# Reading a nanobody's interface with a TfoX domain

The surface this nanobody covers spans a helix, several strands and the neighbouring loops of a bacterial TfoX N-terminal domain-containing protein.

Target sequence: MPYDEQLARRVRPLMALRRGFSEKKMFGGVAYFLDGNLCVGVSKDSLIVRVGLDAYEAALREPHVTTFGPVKRVMRGWVLVCPGGLEQLGSIRSWVERGVEFVETLPPK

Starting nanobody: QLQLVESGGGLVQAGGSMRLSCAASRNIVLLSMGWHRQAPGKQRELVAKIAGDILVYADSVKGRFTISRDNTKNTVYLQMNSLKVEDTAVYYCAAIVYEDFRTYWGQGTQVTVSS

This is the structural model for those sequences.
Amino acid sequence: MPYDEQLARRVRPLMALRRGFSEKKMFGGVAYFLDGNLCVGVSKDSLIVRVGLDAYEAALREPHVTTFGPVKRVMRGWVLVCPGGLEQLGSIRSWVERGVEFVETLPPK
Amino acid sequence: QLQLVESGGGLVQAGGSMRLSCAASRNIVLLSMGWHRQAPGKQRELVAKIAGDILVYADSVKGRFTISRDNTKNTVYLQMNSLKVEDTAVYYCAAIVYEDFRTYWGQGTQVTVSS
Repeated sequence: MPYDEQLARRVRPLMALRRGFSEKKMFGGVAYFLDGNLCVGVSKDSLIVRVGLDAYEAALREPHVTTFGPVKRVMRGWVLVCPGGLEQLGSIRSWVERGVEFVETLPPK
Repeated sequence: QLQLVESGGGLVQAGGSMRLSCAASRNIVLLSMGWHRQAPGKQRELVAKIAGDILVYADSVKGRFTISRDNTKNTVYLQMNSLKVEDTAVYYCAAIVYEDFRTYWGQGTQVTVSS
């Protein structure tokens, strides 16, 4: 499978009833949008989170978290949370909430 | 699989300097690499990380420590200056491999700062 469907099943309910929710297949996985702004995605067994520039360095300090995007053109304000960072209870919800908090500051697309 | 080998640790007096090295068993261009440390009775904490072209430091080491890498030698360095007794810890090299998103750790090297 190109992405972990069980992880997606855990993430989607945290997003699906929010205003402006939509989803698309992207990045070899699935991406979840709020009012046209990509918020959270699932790629393989990892979570992509748009945390924004202000929270970016703090998010990168966390274990199992690294940059997202092409090696030569990383997407600043976006992090990849690898499986080790998703193991503790509540970690997925916490990361999704960080993405939602940022994306809700953005104008609708 | 990835192997990480740390070197350069040891005993140093406060105010001194030390350089740690971490040699990887593969090309490091597609790796996110960094250093963590664990003092006795404490949780393991980030010291410094290179992720893509982004450098990240713990606040406690900013201005004193510098992380760098040499892709031709598949090696990441931690230059530690103005060392303090509270820098005493086991220092671990860590890497995330973008191909599988797994985290790999070295065995650790002891750094002891004496007053």

All structures and binding changes here come from computational prediction, not measurement. Each variant adds one mutation to the template, the best design so far. Residues are numbered sequentially along each chain, not by an antibody scheme.

## CDR2 against the helix and strand

Should the binder mutation Lys49Phe be avoided?

Prediction: Yes, binding drops. Lys49 hydrogen-bonds to the backbone of target Leu60, Glu62 and Val65. A phenyl ring cannot make those bonds, which may be why this variant has no reliably modelled position on the target.

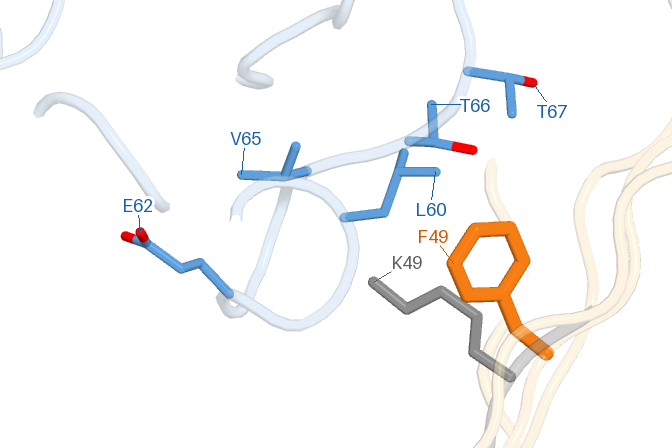
Lys49Phe, with the old side chain gray, the new one orange, and target Leu60, Glu62, Val65, Thr66 and Thr67 blue. Throughout, dashed lines are the polar contacts of just the one model drawn; only those that persist from model to model count as bonds in the text.

Is a colleague justified in thinking that Ala51Phe binds more poorly than the template?

Prediction: Yes, it binds more poorly. Binder Ala51 rests against target Thr67, whereas with phenylalanine the docking becomes uncertain. A space that suits a methyl group probably cannot hold a ring.

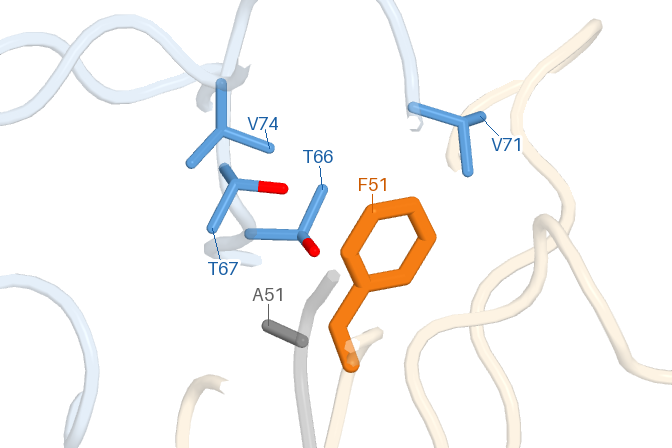
Ala51Phe, laid onto the template's pose, beside target Thr66, Thr67, Val71 and Val74.

Is Ala51Tyr expected to enhance or reduce affinity?

Prediction: It should reduce it. Again, alanine's contact with target Thr67 gives way to an unreliable complex. Adding a hydroxyl does not rescue the ring, which points to bulk as the problem.

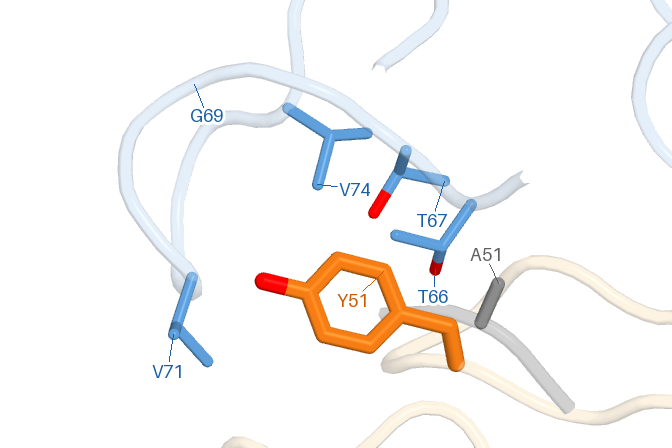
Ala51Tyr, laid onto the template's pose, near target Thr66, Thr67, Gly69, Val71 and Val74.

With Val56Glu, would the binder hold the target more firmly?

Prediction: No, less firmly. Binder Val56 lies against Leu60 and Arg61 of the target helix. Glutamate might seem a natural partner for arginine, but no convincing arrangement emerges, suggesting that nonpolar packing matters more here.

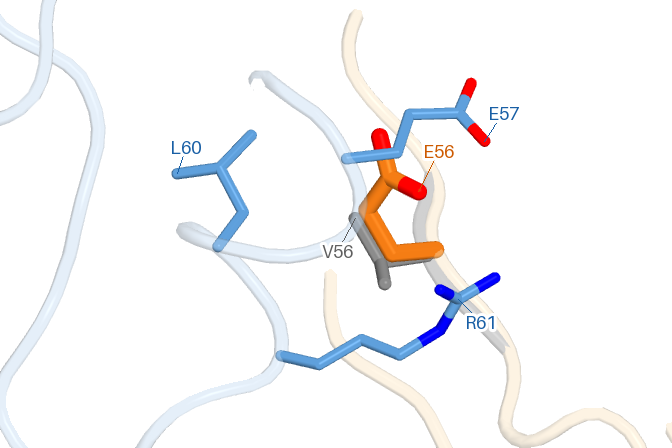
Val56Glu, laid onto the template's pose, with target Glu57, Leu60 and Arg61.

## CDR3 across the strands

If Tyr98Asp were made, would binding suffer?

Prediction: Yes, it would. Binder Tyr98 hydrogen-bonds to target Thr66 and Thr67 and leans on Thr66. The aspartate variant cannot be placed with confidence, plausibly because it lacks the ring's reach and surface.

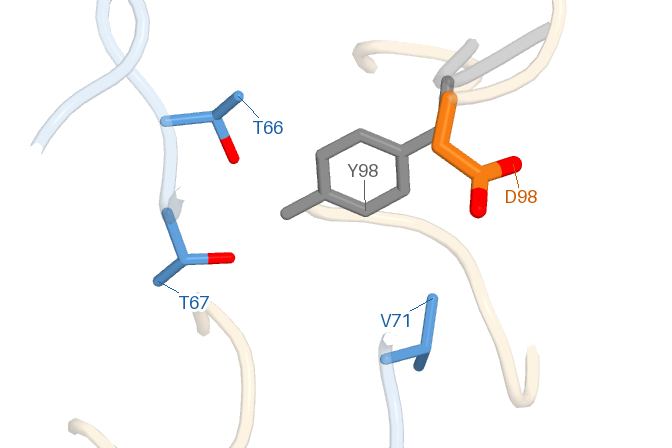
Tyr98Asp beside target Thr66, Thr67 and Val71.

Is Phe101His a mutation to avoid?

Prediction: No, it boosts binding greatly, and this variant becomes the template. Histidine keeps phenylalanine's packing against target Lys44, Ser46, Leu80 and Cys82 and adds a hydrogen bond to Ser46. A polar ring seems to suit this partly polar patch, even though binder Ala51 loses contact with target Thr67, and binder Ile96 with target Cys82.

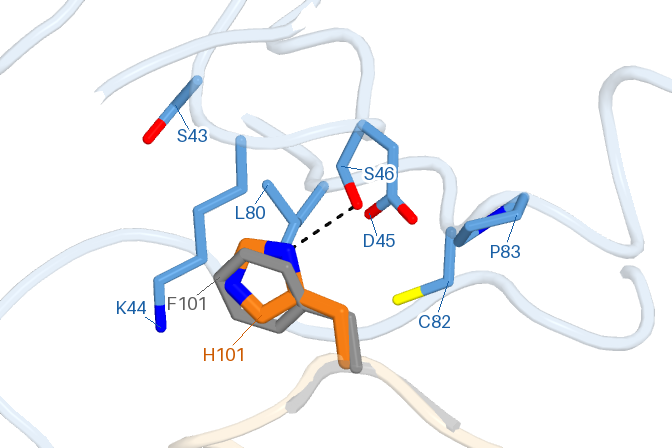
Phe101His among target residues including Lys44, Ser46, Leu80 and Cys82.

A colleague suspects that Thr103Arg weakens binding; would you agree?

Prediction: Yes, it weakens binding sharply. Both threonine and arginine touch target His64 and hydrogen-bond to it, so the contacts do not explain the loss.

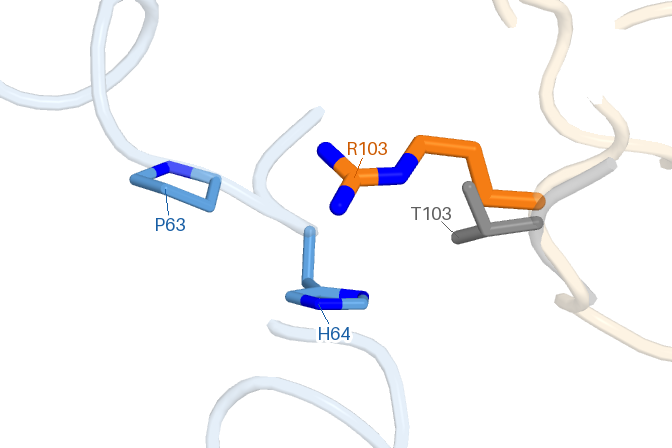
Thr103Arg next to target Pro63 and His64.

## The helix face

Should we expect Val56Leu to raise or lower affinity?

Prediction: It should raise it, and Leu56 joins the template. Leucine keeps valine's contacts with target Leu60 and Arg61 and also reaches Glu57, although binder Ile54 comes away from target Leu60 and Arg76. Set beside the glutamate result, this suggests that extra length helps when the side chain stays nonpolar.

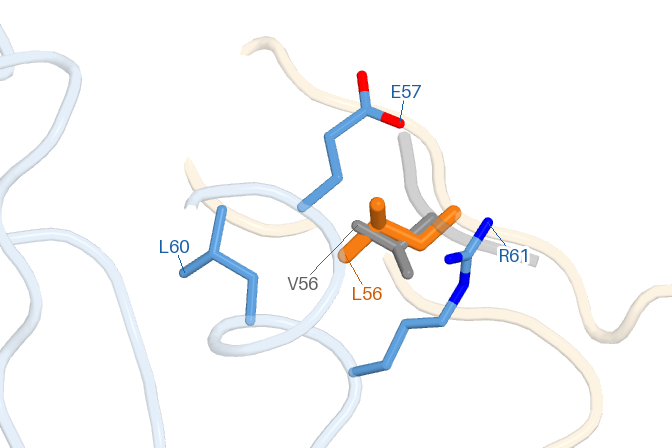
Val56Leu against target Glu57, Leu60 and Arg61.

## Around target Thr66 and Thr67

Would Ser32Tyr, in CDR1, give the binder a firmer hold?

Prediction: No, a looser one. Serine hydrogen-bonds to target Thr66, which tyrosine only grazes, and binder Ile96 loses its contact with target Val65. The ring may be too large to settle here.

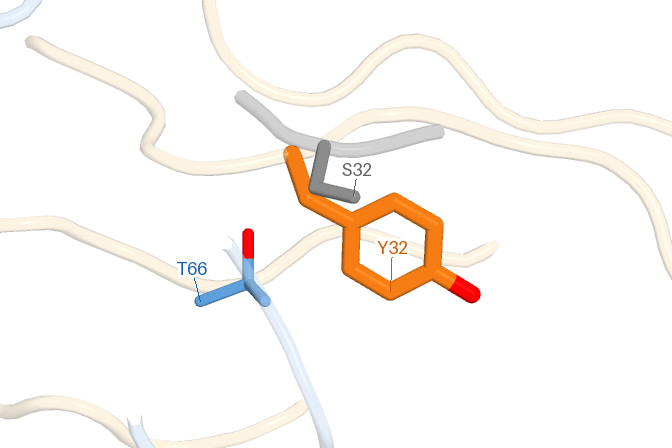
Ser32Tyr beside target Thr66.

If CDR3 carried Ile96Lys, would binding suffer?

Prediction: Yes, severely. In the template, Ile96 nestles against target His64, Val65 and Thr66, while the lysine variant yields no trustworthy complex. Burying a charge in place of a hydrocarbon is a likely cost.

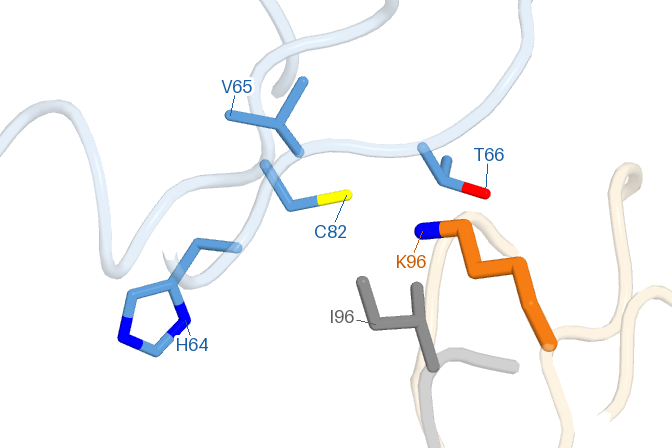
Ile96Lys with target His64, Val65, Thr66 and Cys82.

Should Gly52Gln, in CDR2, be avoided?

Prediction: Not necessarily; it is neutral, and the template keeps glycine. Glycine scarcely reaches target Thr67, whereas glutamine lies against Thr67 and Val74, and binder Ile54 regains target Leu60. More contact does not always mean better predicted binding.

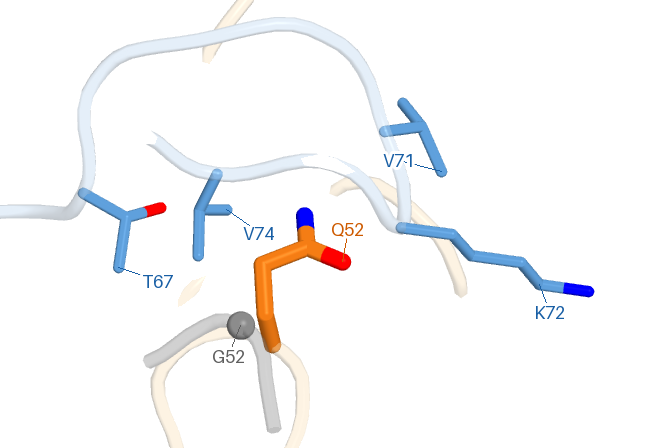
Gly52Gln near target Thr67, Val71, Lys72 and Val74.

Is it true, as a colleague thinks, that Lys49Tyr binds less well than the template?

Prediction: Yes, far less well. Lysine's bonds to the backbone of target Leu60, Glu62 and Val65 give way to an ill-defined binding mode. A hydroxyl on a rigid ring is apparently no substitute for a flexible ammonium group that can donate in several directions.

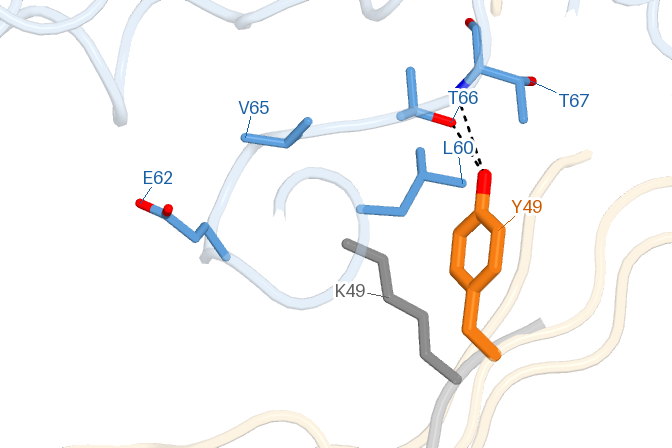
Lys49Tyr with target Leu60, Glu62, Val65, Thr66 and Thr67.

Is Ser32Asn likely to enhance affinity or reduce it?

Prediction: It is likely to reduce it. Asparagine keeps the hydrogen bond to target Thr66, presses against that residue and bonds to Thr67 too. Binder Tyr98 gains contacts with target Phe68 and Gly69, but binder Ile96 and His101 lose target Val65 and Cys82, respectively. The larger side chain may be nudging CDR3 out of place.

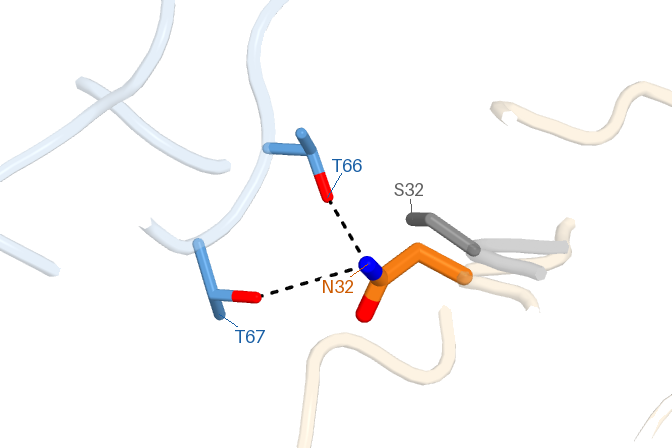
Ser32Asn beside target Thr66 and Thr67.

## The target's loops and adjoining strand

With Asp100Leu in CDR3, would the binder grip more firmly?

Prediction: No, about as firmly as before, so the template stands. Both side chains merely brush target Lys44. Binder Ser32 loses its hydrogen bond to target Thr66, and binder His101 its contact with target Cys82, at no evident cost.

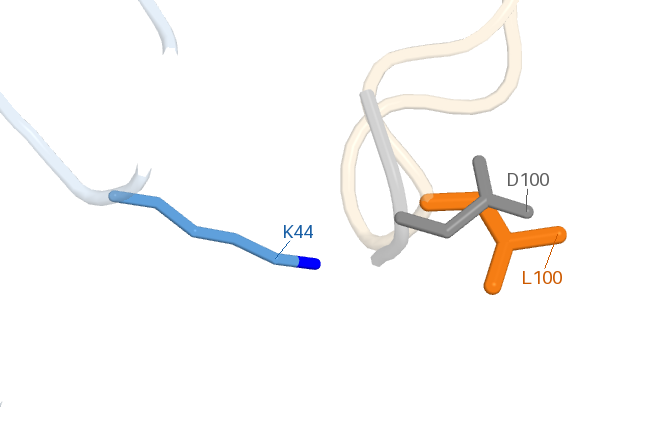
Asp100Leu near target Lys44.

If Lys49Val were made, would binding suffer?

Prediction: Yes, badly. Valine is short and nonpolar, so it cannot reproduce lysine's bonds to the backbone of target Leu60, Glu62 and Val65. As with both aromatic replacements, the binder's placement is left in doubt, probably for want of those bonds.

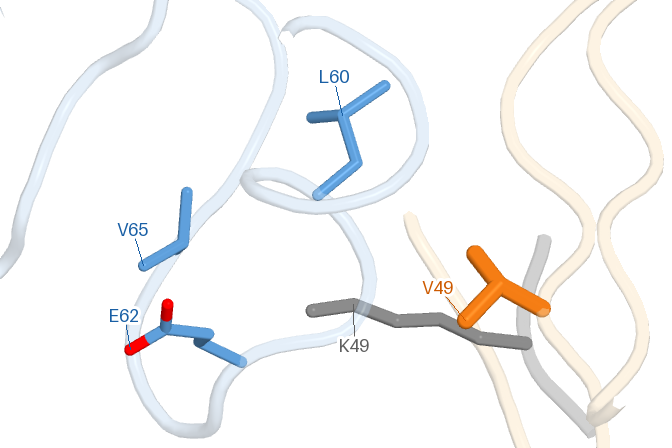
Lys49Val with target Leu60, Glu62 and Val65.

Should we steer clear of Asp100Thr?

Prediction: No, it improves binding and enters the template. Like aspartate, threonine hardly meets target Lys44. The new contacts appear in CDR2: binder Asp53 forms a backbone-to-backbone hydrogen bond with target Val71 and a salt bridge with target Arg76, while binder Ile54 settles against target Val74. The benefit seems indirect, and removing the charge cannot be the whole reason, since leucine does that too.

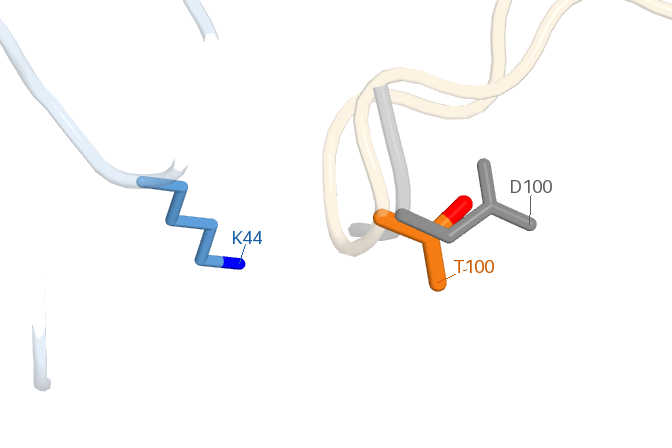
Asp100Thr near target Lys44.

A colleague expects Ser32Thr to bind more poorly than the template; what is your opinion?

Prediction: It does bind more poorly. Threonine retains the hydrogen bond to target Thr66 and adds packing there, but binder Asp53 and Ile54 lose their newly gained contacts with target Val71, Arg76 and Val74. Even one extra methyl group may shift the fit.

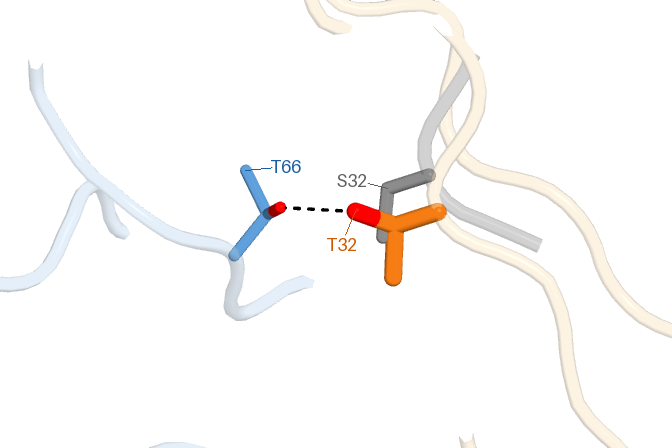
Ser32Thr beside target Thr66.

## The whole interface

The best design of the series carries Val56Leu, Asp100Thr and Phe101His, and is predicted to bind far better than the starting nanobody, with a confidently modelled interface.

Final nanobody: QLQLVESGGGLVQAGGSMRLSCAASRNIVLLSMGWHRQAPGKQRELVAKIAGDILLYADSVKGRFTISRDNTKNTVYLQMNSLKVEDTAVYYCAAIVYETHRTYWGQGTQVTVSS

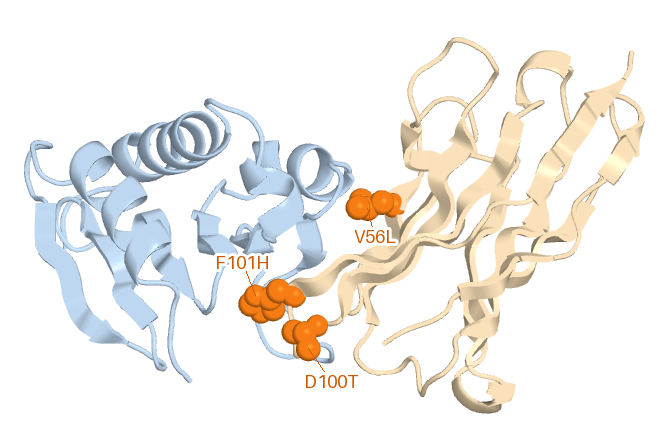
The final complex, with the target pale blue, the binder pale orange and the side chains that differ from the start as orange spheres.

Against this target, the predictions favor well-placed polar groups among nonpolar contacts. In the binder's CDR2, that means Lys49 bonding to the target backbone and a nonpolar Leu56 on the helix. In CDR3, they favor hydrophobic Ile96 and aromatic Tyr98 around target Thr66, the polar ring of His101 by target Ser46, and Thr103 against target His64.

Binder positions 32 and 51 do best small, as serine and alanine. Positions 52 and 100 appear more tolerant, with threonine preferred at 100 despite little direct contact. The changes predicted to be worth avoiding are replacing Lys49, adding bulk at 32 or 51, and introducing the charged residues Glu56, Lys96, Asp98 or Arg103 into the binder.